# Minibinder design against the UPF0102 protein ENI99_09090

The starting design was a 69-residue minibinder that laid two helices against a largely helical face of the UPF0102 protein ENI99_09090 from Gammaproteobacteria. All structures and binding outcomes described here were predicted by computation, and none was measured.

Target sequence: MPLPADAGARAEETARLFLERQGLRLVERNYRCRLGEIDLIMRDGATLAFVEVRYRRRSGFGSPAESITAAKQRRIIAAAMHFLQWKQGRKPPPCRFDVLAIAGKETQNIDWIKDAFQADF

Starting design: ELSPEELREQFRRRFRALLRVLLDAFEEILEDSDDGESFEEMEEWLEVFEGFFKRLIERYREKFEEAAR

Modelled complex:
């Protein structure tokens, strides 16, 4: 069975390349703080998109994208707040939280869910 | 156009949401802590939350002033 880290790294790279083809620019990858982490931070015009990359080995023949638990959402939000405070200065740009679901051995099934959840503040 | 009462309820809802993230964050820091580093971490995160609380308050101050006209 493939190692999770290798599969995750491949999925993240596939996600980055896909998003760049859609016109987004990479700002940061694998941003970590004590309370959470963000797989990809991309710029979509004036907006920062905080992207969670999800990978499933099984092909996406009808498989839905995995949902993100409320606890996981809060960890992503906390990491985004940390990034905005320390890396973007006092006037952070508009932001959103996306999910990019990738499935299949060759990462051929991509489902990009823009604005998948909100911080509610 | 929202009434002052409706604006107040909207602000409460958003303020509570931000507090929830803060409380979760501090509980996690305290649970991981066996030393004084947790208090430095809490101070760092307090700065993060201060920034977000200040922006939320400013946003709604402006909305209340507009509604009062």
């Amino acid at each position: 069975m493939p190692l999770p880290a290798d599969a995750g790294a491949r999925a993240e790279e596939t996600a980055r390349l896909f998003l760049e083809r859609q016109g987004l620019r990479l700002v940061e990858r694998n941003y970590r703080c004590r309370l959470g982490e963000i797989d990809l931070i991309m710029r979509d015009g004036a907006t920062l998109a905080f992207v969670e990359v999800r990978y499933r080995r099984r092909s996406g023949f009808g498989s839905p994208a995995e949902s993100i638990t409320a606890a996981k959402q809060r960890r992503i939000i906390a990491a985004a707040m940390h990034f905005l405070q320390w890396k973007q200065g006092r006037k952070p740009p508009p932001c959103r939280f996306d999910v990019l679901a990738i499935a299949g051995k060759e990462t051929q099934n991509i489902d990009w869910i823009k604005d998948a959840f909100q911080a509610d503040f | 156009e929202l009434s002052p009462e409706e604006l107040r309820e909207q602000f409460r809802r958003r303020f509570r949401a931000l507090l929830r993230v803060l409380l979760d964050a501090f509980e996690e820091i305290l649970e991981d802590s066996d030393d004084g580093e947790s208090f430095e971490e809490m101070e760092e995160w307090l700065e993060v939350f201060e920034g977000f609380f200040k922006r939320l308050i400013e946003r709604y101050r402006e909305k209340f002033e507009e509604a009062a006209r």

The binder's first helix ran past target Phe121, Arg74 and Leu35. Its second helix covered the target's helical stretch from Ala78 to Trp86 and reached the loop residues Arg34 and Pro92. Each round edited the binder, beginning from the best design so far.

1. The first round combined p.Ala25Gln, p.Glu28Asp and p.Gly51Tyr. Binder Ala25 and Glu28 had rested against target Leu35, while Gly51 grazed target Gln85. Predicted affinity was lower, and the edits were dropped. The variant could not be placed reliably on the target, so no contacts were available to explain the loss.

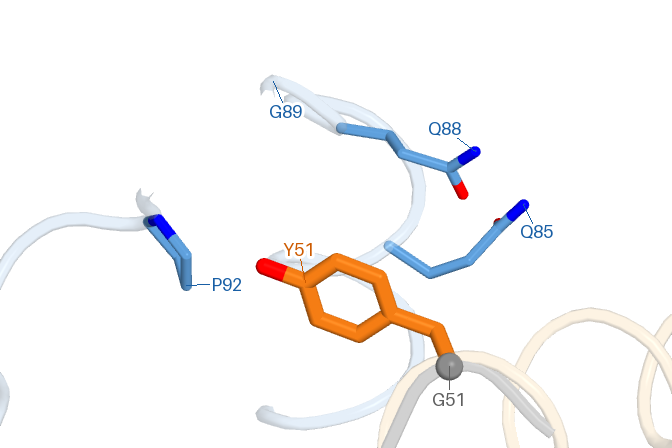
The p.Gly51Tyr edit, with the old residue in gray, the new one in orange and target Gln85, Gln88, Gly89 and Pro92 in blue. Only one of the repeated predictions is pictured each time, with dashes for its possible hydrogen bonds; the discussion ignores those that don't recur across predictions.

2. Next came p.Arg14Gln, p.Glu28Asp and p.Glu44Leu. Binder Arg14 had touched target Phe121, Glu28 had touched target Leu35, and Glu44 had hydrogen-bonded to target His82 while lying against Trp86. The variant came out behind in the prediction and was set aside. Its binding position was uncertain. Leucine cannot make the glutamate's hydrogen bond, which may have contributed, but the edits were not tested separately.

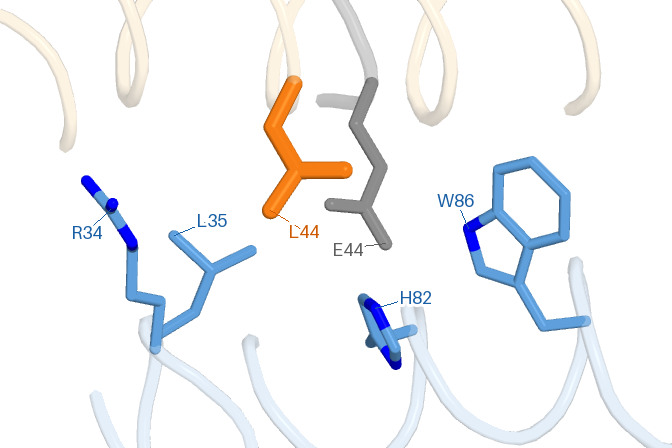
The p.Glu44Leu edit with target Arg34, Leu35, His82 and Trp86.

3. The single edit p.Val21Met replaced a first-helix valine that only brushed target Met81 and Phe121. Predicted affinity was much higher, and this became the best design so far. The new methionine settled against target Met81, suggesting that a longer nonpolar side chain filled space that valine could not. The gain came even though binder Asp24 lost its salt bridge to target Arg74 and binder Ala25 eased away from target Leu35.

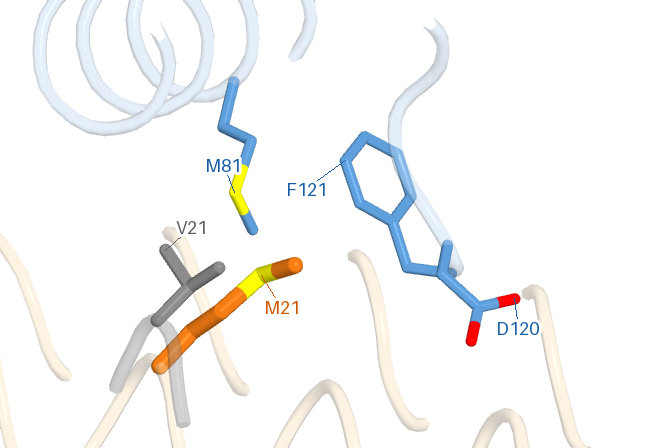
The p.Val21Met edit with target Met81, Asp120 and Phe121.

4. In the second helix, p.Gly51Ser accompanied p.Phe52Trp. Gly51 had skimmed target Gln85, and Phe52 had sat among target Met81, Leu84 and Phe121. The pair was expected to reduce affinity and was not kept. Serine added little contact, while tryptophan retained the phenylalanine's partners and hydrogen-bonded to the backbone of target Met81. The binder shifted, however, gaining contact with target Arg74 and losing some with Arg34, Leu35 and Trp86. The larger ring may have fitted only at a cost elsewhere.

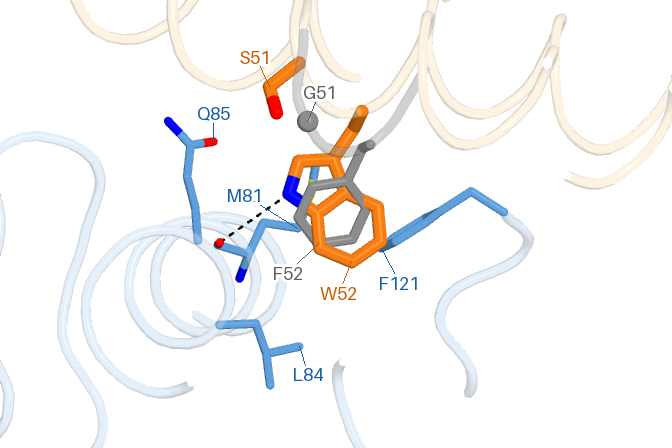
The p.Phe52Trp and p.Gly51Ser edits with target Met81, Leu84, Gln85 and Phe121.

5. The edits p.Arg14Leu, p.Leu18Val and p.Phe52His all lay near target Phe121. Binder Leu18 and Phe52 had pressed against it, the latter also meeting target Met81 and Leu84, while binder Arg14 lightly touched it and target Asp120. This variant fell far behind in the prediction and was discarded. No dependable placement emerged. A shorter side chain at 18 and a more polar ring at 52 plausibly weakened the nonpolar cover around target Phe121.

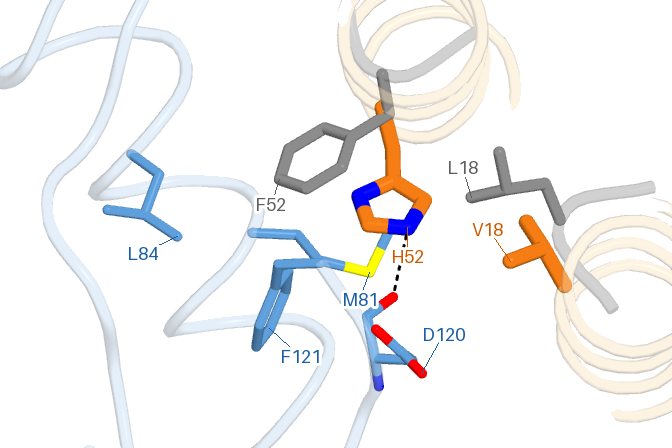
The p.Phe52His and p.Leu18Val edits with target Met81, Leu84, Asp120 and Phe121.

6. This round paired p.Arg13Lys with p.Trp45Val. Arg13 had formed a salt bridge with target Asp120, and Trp45 had spanned target Cys33, Leu35, Ala78 and His82. Predicted affinity was much lower, so both old residues stayed. Lysine lost the salt bridge, and valine reached only target Leu35. Removing the broad indole ring probably left a gap between the target's loop and helix, although the lost charge pair may also have mattered.

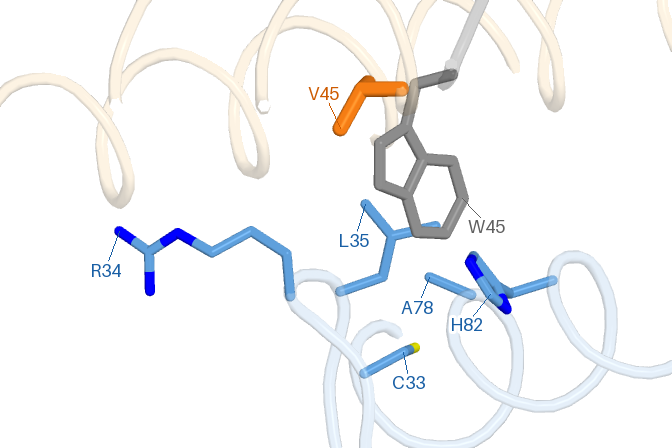
The p.Trp45Val edit with target Cys33, Arg34, Leu35, Ala78 and His82.

7. The edits p.Arg13Tyr, p.Ala25Tyr and p.Glu47Val were made together. Arg13 had paired with target Asp120, Ala25 had scarcely reached target Leu35, and Glu47 had leaned on target Trp86. The combination came out ahead in the prediction, and all three were carried forward. Tyr13 lay against target Asp120 and hydrogen-bonded to it, while Val47 offered target Trp86 a nonpolar neighbor. Tyr25 stretched across target Leu35, Arg74 and Ala78, hydrogen-bonding to the backbone of the latter two. That added coverage was a likely contributor, though this round did not isolate it.

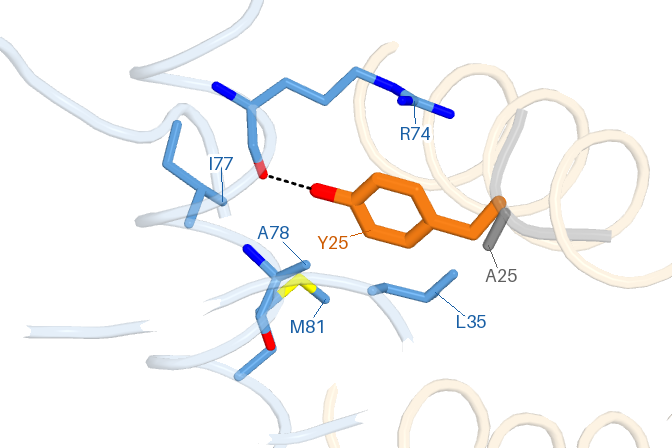
The p.Ala25Tyr edit with target Leu35, Arg74, Ile77, Ala78 and Met81.

8. Here p.Phe52Trp was tried with p.Glu37Ser. Phe52 had nestled against target Met81, Leu84 and Phe121, and Glu37 had made glancing contact with target Arg34. The prediction put the variant behind, and neither edit was retained. Ser37 had no stable partner, while Trp52 again kept the nonpolar contacts and bonded to the backbone of target Met81. The contacts did not clearly explain the loss, but both variants with Trp52 had now trailed, hinting that phenylalanine fitted better.

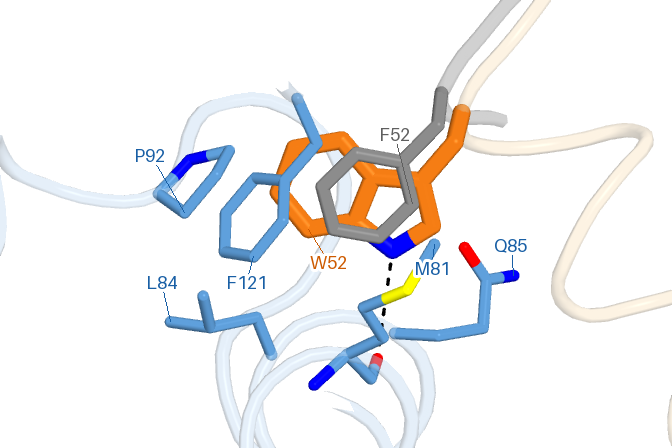
The p.Phe52Trp edit with target Met81, Leu84, Gln85, Pro92 and Phe121.

9. The next set comprised p.Asp24Asn, p.Glu28Met and p.Phe49Gln. Asp24 had shared a backbone hydrogen bond with target Arg74, Glu28 had formed a salt bridge with that arginine and touched target Leu35, and Phe49 had rested on target Met81. Predicted affinity was lower, and the set was dropped. Asn24 disengaged, Met28 kept only target Leu35, and Gln49 hardly reached target Met81. Removing negative charge beside an arginine and putting a polar group beside a methionine could each have been costly.

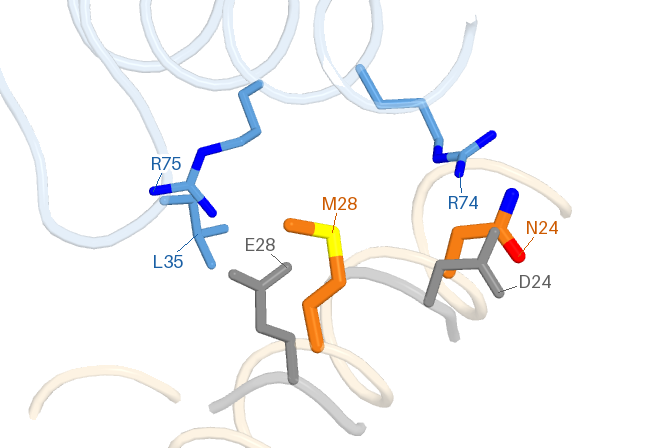
The p.Glu28Met and p.Asp24Asn edits with target Leu35, Arg74 and Arg75.

10. On its own, p.Met21Phe replaced the binder methionine that lay against target Met81. Predicted affinity was essentially unchanged, and methionine stayed. The ring met target Arg74, Ile77 and Phe121 instead, apparently trading one contact area for another of similar worth. Position 21 thus seemed to need more nonpolar reach than valine gave, without requiring one particular shape.

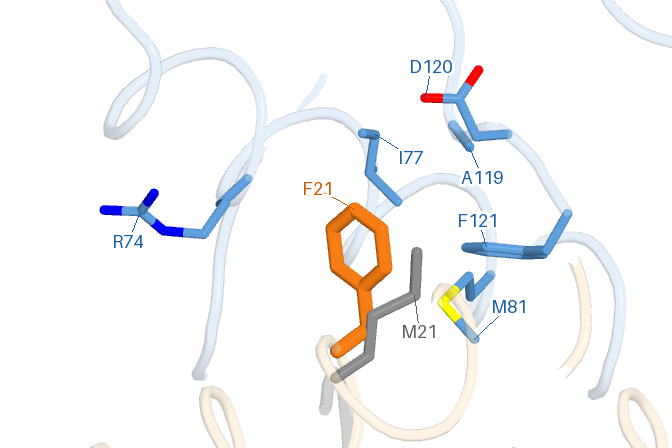
The p.Met21Phe edit with target Arg74, Ile77, Met81 and Phe121.

11. The edit p.Ser33Val, in the binder's loop, came with p.Glu41Asp in its second helix. Ser33 had no lasting target contact, and Glu41 lay against target Arg34. Together they were expected to enhance affinity, and both entered the best design so far. Val33 remained off the interface, whereas Asp41 kept the contact with target Arg34 and formed a salt bridge to it. Binder Asp24 also regained its salt bridge to target Arg74. Better charge pairing was a plausible cause, though an effect of valine on the loop could not be excluded.

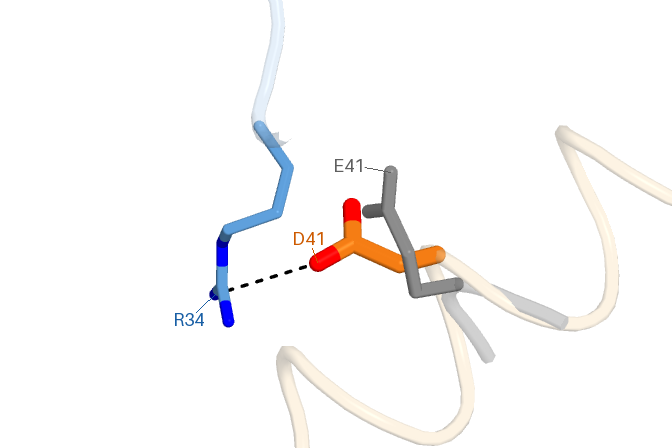
The p.Glu41Asp edit with target Arg34.

12. The lone edit p.Val48Tyr changed a second-helix valine surrounded by target Met81, His82, Gln85 and Trp86. Predicted affinity was far lower, and valine was retained. The variant had no reliable binding position. The site was probably too snug for a long aromatic side chain.

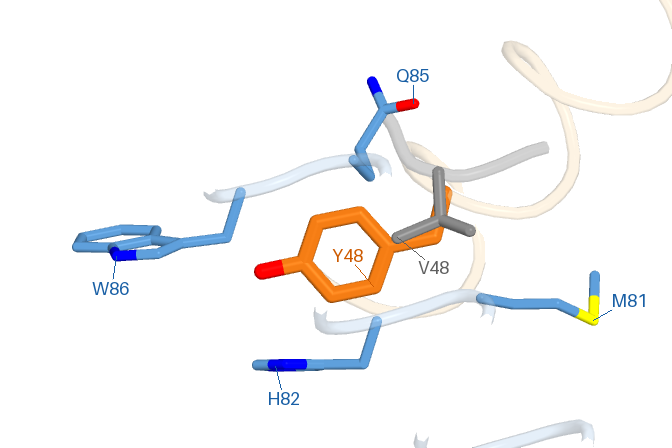
The p.Val48Tyr edit with target Met81, His82, Gln85 and Trp86.

13. This round joined p.Glu28Pro to p.Val47Ile. Glu28 had touched target Leu35 and formed salt bridges with target Arg74 and Arg75, while Val47 sat against target Gln85 and Trp86. The pair came out behind in the prediction and was set aside. Isoleucine kept valine's partners, but proline lost the salt bridges and most of the leucine contact, and binder Asp24 let go of target Arg74. Proline was the likelier cause, since it lacks the charge and tends to distort a helix.

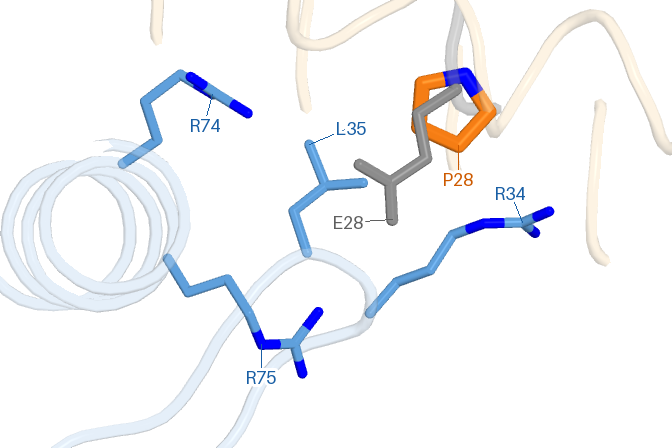
The p.Glu28Pro edit with target Arg34, Leu35, Arg74 and Arg75.

14. Two binder arginines were exchanged through p.Arg14Lys and p.Arg59Lys. Arg14 had hydrogen-bonded to the backbone of target Asp120, and Arg59 had just reached target Phe121. The variant came out about level in the prediction and was not adopted. Lys14 only brushed target Asp120 and Phe121, and Lys59 had no steady partner. Either the old contacts mattered little or new ones offset them, including a salt bridge from binder Asp35 to target Arg34.

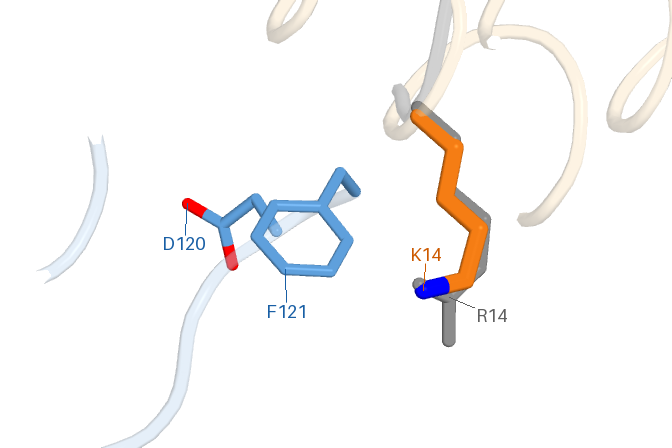
The p.Arg14Lys edit with target Asp120 and Phe121.

15. The single edit p.Tyr25Met replaced the ring lying across target Leu35, Arg74, Ala78 and Met81. It was expected to reduce affinity, so tyrosine stayed. Methionine reached only target Leu35 and Ala78, and binder Asp24 lost its hold on target Arg74. The broad ring probably both filled this site and helped position the arginine for charge pairing.

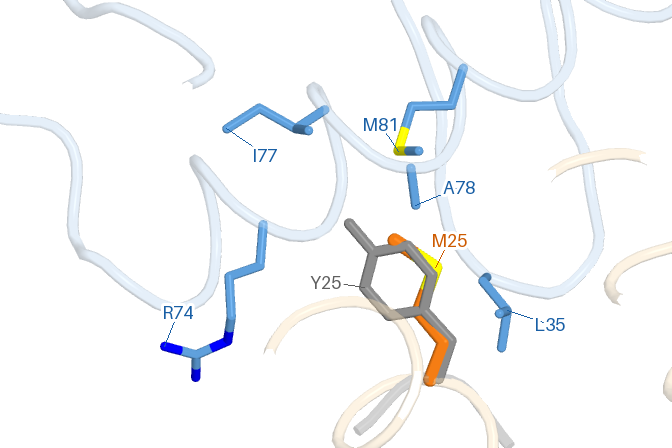
The p.Tyr25Met edit with target Leu35, Arg74, Ile77, Ala78 and Met81.

16. The edits p.Tyr25Glu, p.Ile29Leu and p.Glu37Lys were combined. Tyr25 had covered target Leu35, Arg74, Ala78 and Met81, Ile29 had touched target Leu35, and Glu37 had formed a salt bridge with target Arg34. Predicted affinity was much lower, and none was kept. Glu25 paired with target Arg74 but lost the ring's packing, Leu29 left the interface, and Lys37 had only a backbone hydrogen bond with target Arg34. New salt bridges, including one from binder Glu40 to target Arg34, apparently could not make up for the lost packing and earlier charge pairs.

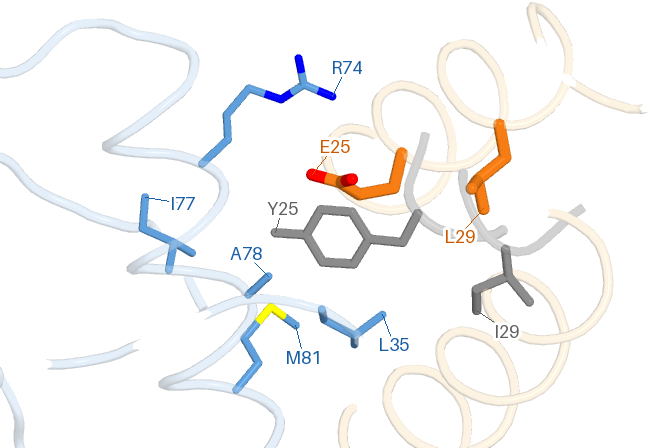
The p.Tyr25Glu and p.Ile29Leu edits with target Leu35, Arg74, Ile77, Ala78 and Met81.

The best design overall came from round 11 and carried p.Arg13Tyr, p.Val21Met, p.Ala25Tyr, p.Ser33Val, p.Glu41Asp and p.Glu47Val. Its predicted affinity was much higher than that of the starting design, and its interface was modelled with confidence.

Final design: ELSPEELREQFRYRFRALLRMLLDYFEEILEDVDDGESFEDMEEWLVVFEGFFKRLIERYREKFEEAAR

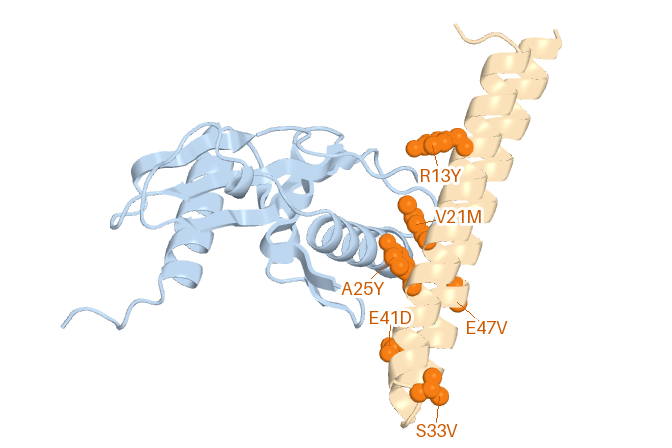
The whole final complex, with the target in pale blue, the binder in pale orange and the side chains that differ from the start as orange spheres.

The predictions favored a closely fitted nonpolar core around target Met81, extending to Leu35 on one side and Phe121 on the other. Single edits gave the clearest evidence, supporting methionine or phenylalanine at binder position 21, tyrosine over methionine at 25, and compact valine over tyrosine at 48. Combined edits suggested, less firmly, keeping binder Leu18, Trp45, Phe49 and Phe52.

Around that core, the predictions favored acidic binder residues: Asp24 and Glu28 facing target Arg74, with Glu28 also reaching target Arg75, then Asp32, Glu37 and Asp41 facing target Arg34, and Glu44 beside target His82. None of these was tested alone. The changes to avoid, judged by predicted affinity, were a bulky ring at binder position 48 and loss of the ring at 25, and probably also a small residue at 45, a polar one at 49, tryptophan or histidine at 52, and proline at 28.